The target, the HTH-type transcriptional regulator SutR from Burkholderia: MRIGQRIRRLRREAKKTLLEVATEAKLSVGFLSQVERHLTGISLSSLVNVAKALDVPLSALIDQPRQAQPDSHEGRRKPYALDARSQWYERLSTTFDGSQINALKVQMMEGYRSEWVAHGGDEFVYVLAGRICYTVGKKDYPLSPGDSLHFDARKRHRVANVGDGPAEVIAVGTLPLFDDRGAGFVSATMDLRKPAPVARATPAEPRAGRRGPAPTRAERDRDAGPAGKEKKAAAKPRASAGKRPAAAKPARKKKS

The starting design, an 88-residue minibinder: SDDERWRAEARALLAAIGNGQIDPDLEDQIVELLRSIADDPDHSDELLERFAQALVDAARRAGDDDDARDRVDRLMERVIDVVPDLLR

The predicted pose of the binder on its target:
């Protein structure tokens, strides 16, 4: 069963309208409707908000890889997607009593634009590859490989992949994203796993695209706006940061 | 000016939403009216905002009535398809 169908079913069982769930999850009604109809993907953070609005554990909506060990290794992680057209995740952190950090490696497909989201806690992002732009409140933060951003996630924010090709980031936050104890709901809804895509390999990383191509339309718009000019100027020195060893890509032989 | 062409029809349709009188014929009329307003480059947002508020109020009134919730959800999906920013 696709995630959108599962959301709709649980919402109807809870006797809630689209408006009620969207409002409680801090999403637009149009976005929630499109997610339910498989017209767009949903971010993991927004899905946590939807699960709260439905009064279900996150495990009732998705089945995530568990991680019992404190360490994780490139090439051994099981990538997963809520919508393979949008984002792929690799879990990086474990859970234990008192743990507060939740970490993911996130691949954003070319052209990806997230919904607006707000949630508790704070978030730290580090760019491994590609070019992205975070908008937090009213301010844009263009980021290139080696750049970071730390922000209060209670402010409305969204992210866009503004480069050519996929982008990769490390995202660390305090929003609980992992439910290693949710087996009861997942077991009762085993059909959740049938339509789940098998892990998709990242397309070959373009060599020239490590720094990103010429500024996108969004970056030109920010150059016309007051907030975008400084971010564009700060991004220009990224040429040296794009010299990450490319070796990490070969270890992820997950092409498909 | 664009408001004047639609004002009497909008008043009737808004009242029907407020009274809980959302049947298939009224749904079609609401969608058709909102499409016409949204397609007019000179339209005022005032009527669209009134319909948005009326739909919000109707969703609150639906409560435990399964049929009312289904009708409101269907209407909201249809109007969002013609006026994507109506309900933000």
């Amino acid at each position: 069963m696709r995630i959108g169908q599962r959301i709709r079913r649980l919402r109807r069982e809870a006797k809630k309208t689209l408006l009620e769930v969207a409002t409680e999850a801090k999403l637009s009604v149009g976005f929630l409707s499109q997610v339910e109809r498989h017209l767009t993907g949903i971010s993991l953070s927004s899905l946590v908000n939807v699960a709260k609005a439905l009064d279900v554990p996150l495990s009732a909506l998705i089945d995530q890889p568990r991680q019992a060990q404190p360490d994780s290794h490139e090439g051994r992680r099981k990538p997963y997607a809520l919508d393979a057209r949008s984002q792929w995740y690799e879990r990086l952190s474990t859970t234990f009593d008192g743990s507060q950090i939740n970490a993911l490696k996130v691949q954003m497909m070319e052209g990806y634009r997230s919904e607006w989201v707000a949630h508790g806690g704070d978030e730290f992002v580090y760019v491994l590859a590609g070019r992205i732009c975070y908008t937090v409140g009213k301010k844009d933060y263009p980021l290139s490989p080696g750049d970071s951003l730390h922000f209060d996630a209670r402010k409305r924010h969204r992210v866009a992949n503004v480069g050519d090709g996929p982008a990769e980031v490390i995202a660390v936050g305090t929003l609980p994203l992992f439910d290693d104890r949710g087996a009861g709901f997942v077991s009762a809804t085993m059909d959740l796993r049938k339509p789940a895509p098998v892990a998709r390999a990242t397309p070959a990383e373009p060599r020239a695209g490590r720094r990103g191509p010429a500024p996108t339309r969004a970056e030109r718009d920010r150059d016309a706006g007051p907030a975008g000019k400084e971010k564009k100027a700060a991004a220009k020195p990224r040429a040296s940061a794009g010299k990450r060893p490319a070796a990490a890509k070969p270890a992820r032989k997950k092409k498909s | 000016s664009d408001d004047e062409r639609w004002r009497a029809e909008a008043r009737a349709l808004l009242a029907a939403i407020g009274n809980g009188q959302i049947d298939p014929d009224l749904e079609d009329q609401i969608v058709e009216l909102l499409r016409s307003i949204a397609d007019d480059p000179d339209h005022s947002d005032e009527l669209l905002e009134r319909f948005a508020q009326a739909l919000v109020d109707a969703a609150r009134r639906a409560g435990d009535d399964d049929d009312a919730r289904d009708r409101v959800d269907r209407l909201m999906e249809r109007v969002i398809d013609v006026v994507p920013d109506l309900l933000r």

The site lay mostly on helices near SutR's N-terminus. There the target offered a hydrophobic patch of L18, L19 and V29, along with the positively charged R8, R11, R12, K15 and R37. The binder met this surface mainly with its fourth helix, helped by the third helix and the C-terminal tail.

All structures and binding effects described here were predicted by computer, and none was measured. Each step made one edit to the parent, meaning the best design up to that point.

The first step, D81L, put a leucine in place of a fourth-helix aspartate that formed a salt bridge with the target's R37. Computed binding went down, and the edit was dropped. The variant could not be placed on the target with confidence. Leucine has no charge to offer an arginine, so the loss of that pairing was the likely cost.

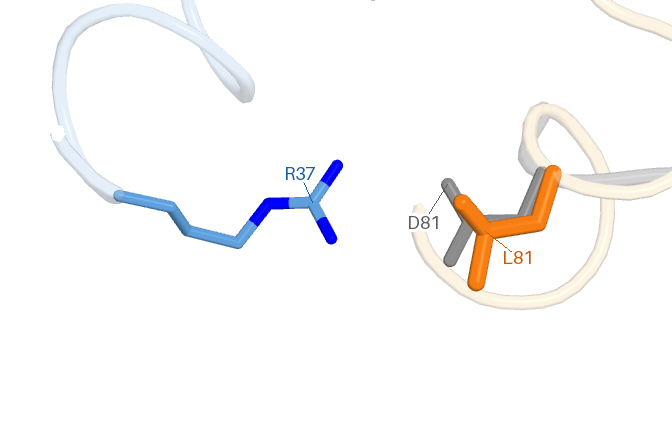
D81L laid onto the parent's pose beside the target's R37, with the old side chain in gray, the new one in orange and target residues in blue. Here and below, any dashes link polar atoms that lie close in one sampled model; some don't hold up in repeat predictions, and the text doesn't count them.

Next came R69Y, on the same helix. The binder's arginine lay against the target's K15, K16 and T17 and hydrogen-bonded to the K15 backbone, although this brought two positive charges close together. The variant scored far below the parent and had no reliable pose. Tyrosine removed the charge conflict, but its rigid ring probably could not follow the target's loop as a long, flexible arginine did.

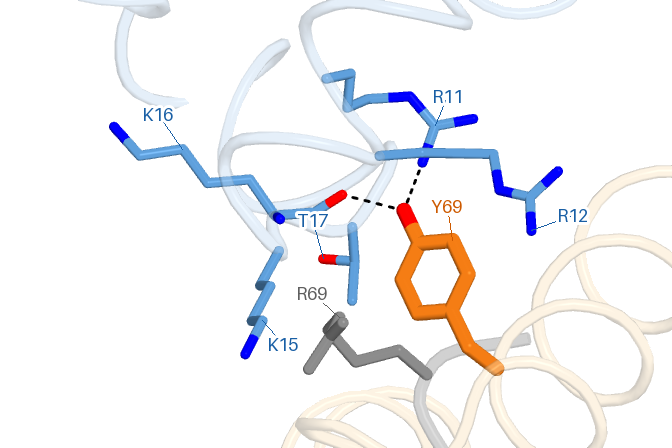
R69Y with the target's R11, R12, K15, K16 and T17.

D66S replaced a fourth-helix aspartate that was salt-bridged to the target's K15. The prediction was essentially unchanged, and the parent was kept. Serine made no lasting contact with the target, while the binder's R69 lost both its hydrogen bond to the K15 backbone and its closeness to that lysine's charge. Either the salt bridge was worth little, or lost attraction and eased repulsion roughly cancelled.

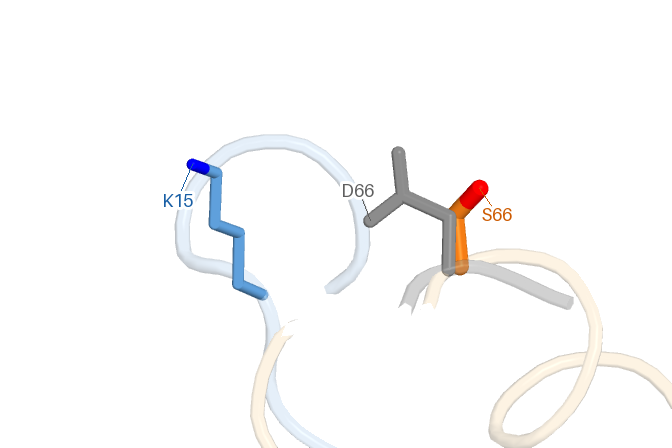
D66S with the target's K15.

E77D shortened an acidic side chain on the fourth helix by one carbon. The glutamate formed salt bridges with the target's R8 and R37, hydrogen-bonded to S33 and rested against L18, with the like-charged E36 nearby. The modelled interaction got much weaker, and no convincing complex emerged. Since the charge was the same, reach was the probable issue: aspartate may have been too short to engage those partners together.

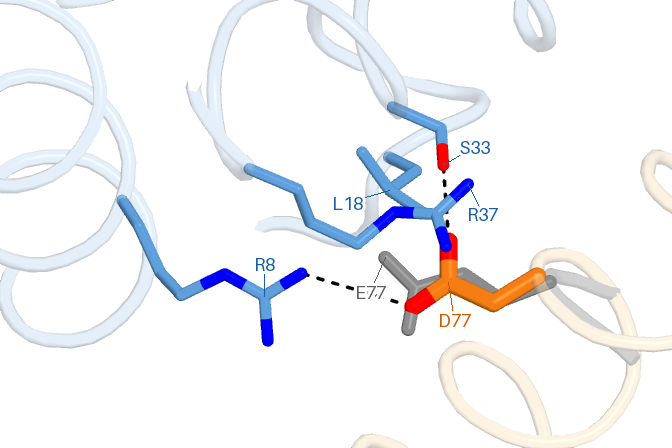
E77D among the target's R8, L18, S33 and R37.

One helical turn back, D73H changed an aspartate that paired with the target's R11, touched T17 and L18, and hydrogen-bonded to the L18 backbone. This variant came out far behind in the prediction, with its position on the target uncertain. A small carboxylate can accept a hydrogen bond from a backbone NH while also attracting an arginine. Histidine, bulkier and mostly neutral, was unlikely to do both.

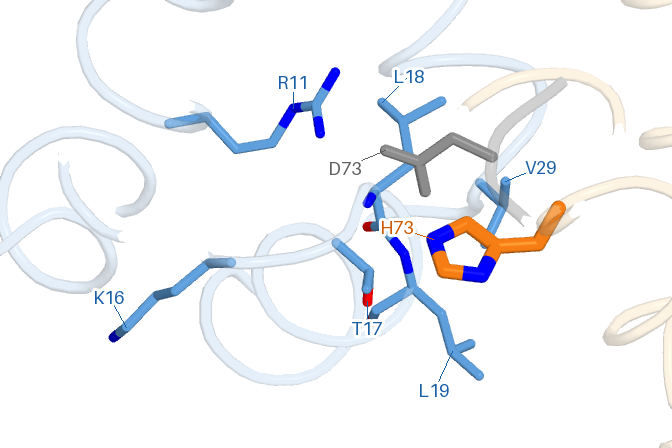
D73H with the target's R11, K16, T17, L18, L19 and V29.

G63W put tryptophan into a binder loop, at a glycine that only grazed the target's K15. Computed binding fell sharply, so the starting design remained the parent. There was no dependable pose, and so faint an original contact did not explain the drop. The loop may have needed glycine's backbone freedom, or it may have had no room for a large ring.

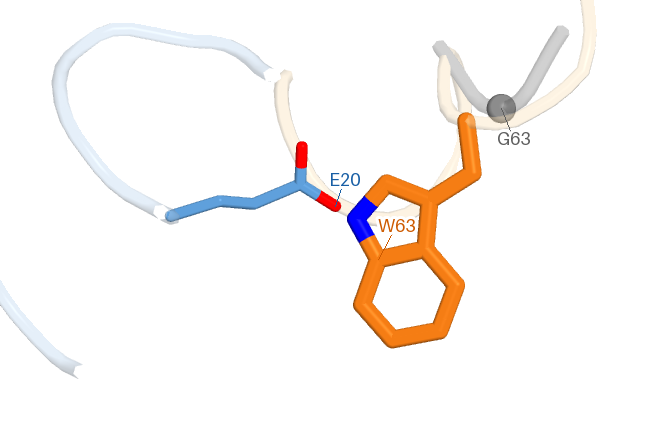
G63W laid onto the parent's pose, with the target's E20.

M76V exchanged a fourth-helix methionine, which leaned on the target's L19, for the shorter, branched valine. It scored above the parent and was carried forward. The valine touched the target's V29 instead, the binder's A59 gained contact with the target's T17, and the binder's R69 lost its hydrogen bond to the K15 backbone. A compact side chain may have let the helices settle differently on the hydrophobic patch, with less flexibility to give up on binding.

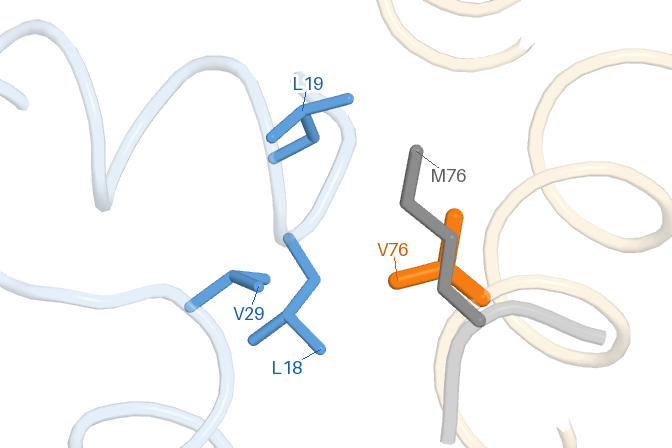
M76V with the target's L18, L19 and V29.

On the parent that now carried V76, D70E lengthened a fourth-helix aspartate that was paired with the target's R12. The two designs came out about level in the prediction, and the aspartate stayed. Glutamate made the same salt bridge, which suggested that this pairing had enough play to absorb an extra carbon.

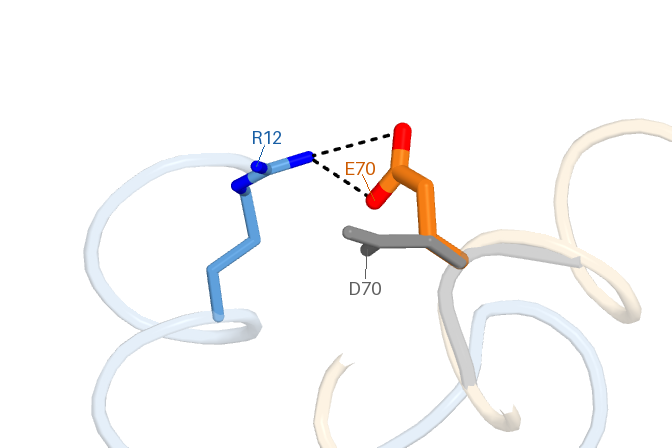
D70E with the target's R12.

The following step applied E77D to the V76 parent, where the glutamate still reached the target's R8, R37, S33 and L18. As before, computed binding went down steeply and the binder had no trustworthy placement. The valine next door had apparently done nothing to bring those partners within range of a shorter acid.

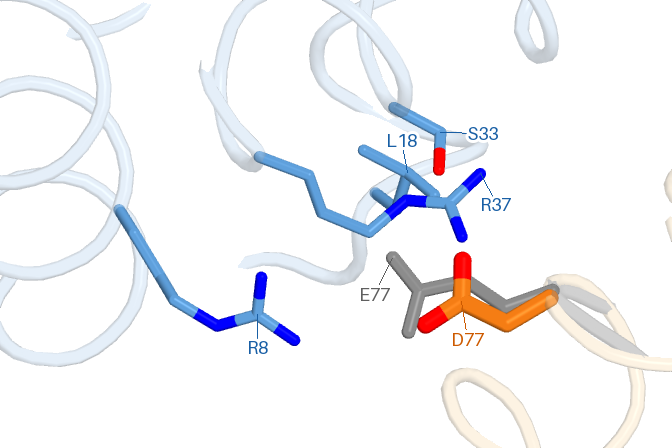
E77D laid onto the V76 parent's pose, with the target's R8, L18, S33 and R37.

R69N introduced a small, neutral amide. In this parent the arginine still ran along the target's K15, K16 and T17, close to the charge of K15, but without its backbone hydrogen bond. The variant scored far below the parent, and its pose was unresolved. Both tyrosine and asparagine had now removed the charge and fared badly, so the arginine's long contact with the loop plausibly outweighed any repulsion.

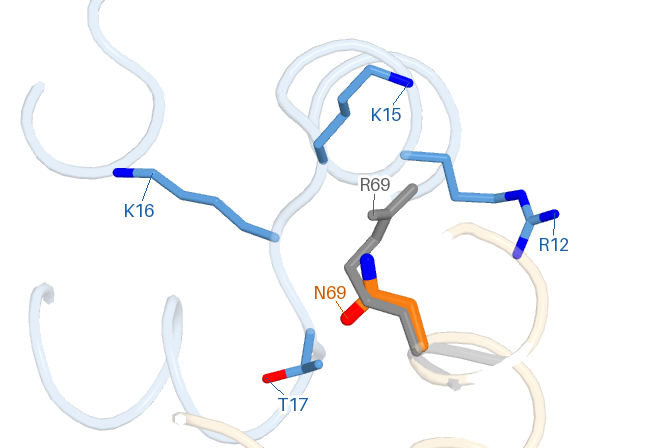
R69N laid onto the parent's pose, with the target's R12, K15, K16 and T17.

In the binder's tail, L87F enlarged a leucine that rested on the target's V29. The modelled interaction got stronger, and the edit joined M76V in the parent. Phenylalanine reached both V29 and L19 on the target. Around it, the binder's V76 picked up contact with L19 while V56 lost it. The broad ring probably covered more of the hydrophobic patch than leucine could.

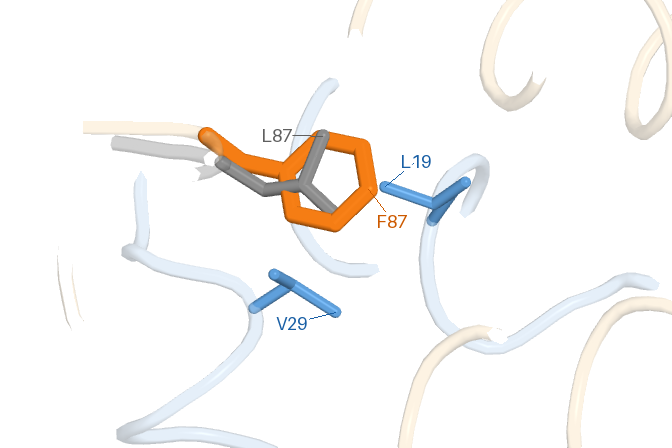
L87F with the target's L19 and V29.

D73A trimmed to a methyl group the aspartate that engaged the target's R11, T17 and L18, including the L18 backbone. The result trailed the parent by a wide margin in the prediction, with no well-defined complex. Alanine is small and sits comfortably in helices, so crowding was an unlikely cause. The missing carboxylate was a simpler explanation, and it fitted the histidine result too.

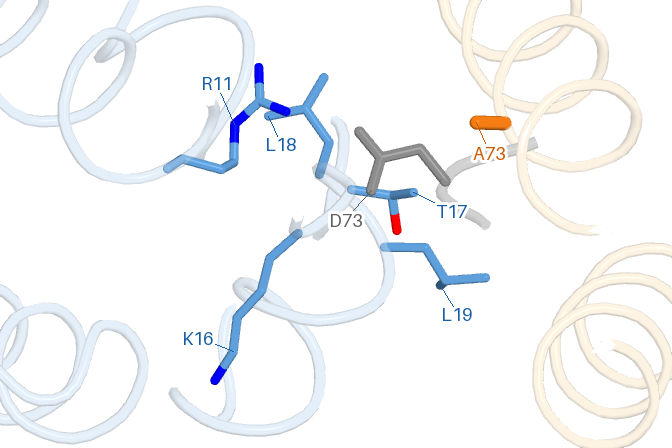
D73A with the target's R11, K16, T17, L18 and L19.

I80V removed one carbon from a fourth-helix isoleucine that, in this parent, touched the target's V29. Computed binding went up, making this variant the new parent. Valine lay against both V29 and G30 of the target. The binder's V56 also regained the target's L19, and its E77 recovered a salt bridge to the target's R8 that had lapsed along the way. Glycine has no side chain, so a smaller residue opposite G30 may have allowed a closer approach.

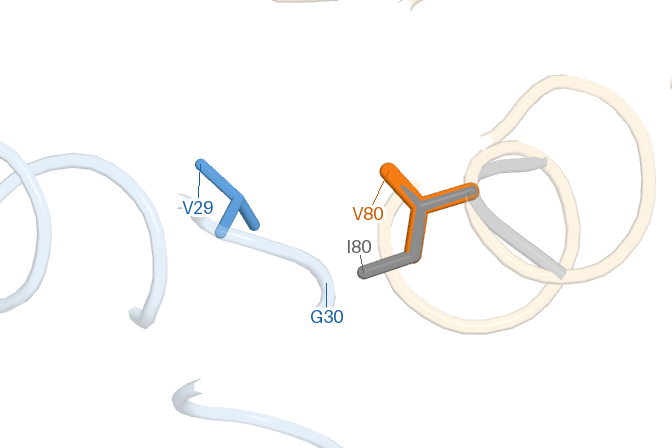
I80V with the target's V29 and G30, the earlier binder laid onto the new pose.

D73L swapped in a side chain with roughly aspartate's branching but none of its polarity. The aspartate had kept its salt bridge to the target's R11, its hydrogen bond to the L18 backbone and its contact with T17 and L18. The modelled interaction became far weaker, and the binding geometry was left in doubt. Hydrophobic bulk seemed no substitute for those polar bonds, even beside a target leucine.

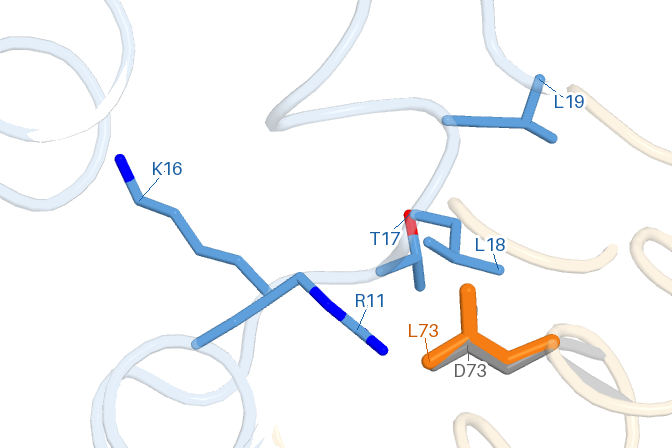
D73L laid onto the parent's pose, with the target's R11, K16, T17, L18 and L19.

F87T placed a small, polar threonine in the tail, where phenylalanine spanned the target's L19 and V29. It came out far behind in the prediction, and phenylalanine was retained. Threonine still touched both residues, while the binder's V76 gained the target's V29 and V56 lost L19. The contacts alone did not account for so large a fall. Most likely, threonine buried much less hydrophobic surface against the same partners.

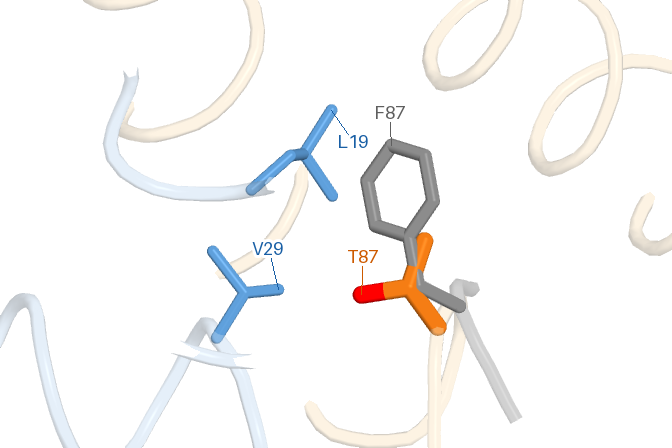
F87T with the target's L19 and V29.

The best design overall combined M76V, I80V and L87F. Its computed binding was far above that of the start, and its interface was predicted with confidence.

The final sequence: SDDERWRAEARALLAAIGNGQIDPDLEDQIVELLRSIADDPDHSDELLERFAQALVDAARRAGDDDDARDRVDRLVERVVDVVPDLFR

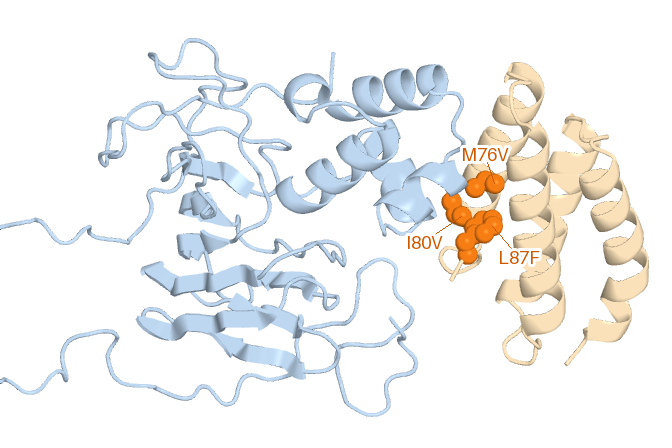
The final complex, with the target in pale blue, the binder in pale orange and the side chains that differ from the start as orange spheres.

Against SutR, the predictions favored a helix with well-placed acids facing the target's arginines. Binder position 73 called for aspartate, which engaged the target's R11 and the L18 backbone, and position 77 for the full length of glutamate, which reached the target's R8, R37 and S33. Aspartate at 81 was preferred to leucine opposite R37, and arginine at 69 suited the target's K15 to T17 loop despite the like charge. Positions 66 and 70 were more forgiving, accepting serine and glutamate respectively.

Over the target's L19, V29 and G30, the predictions favored compact valines at binder positions 76 and 80 and a large aromatic ring at 87, with V56 and A59 adding contact from the third helix. The changes they disfavored were removing the acid at 73 or 81, shortening it at 77, replacing the arginine at 69, putting a bulky residue at the loop glycine 63, and leaving only a small polar side chain at 87.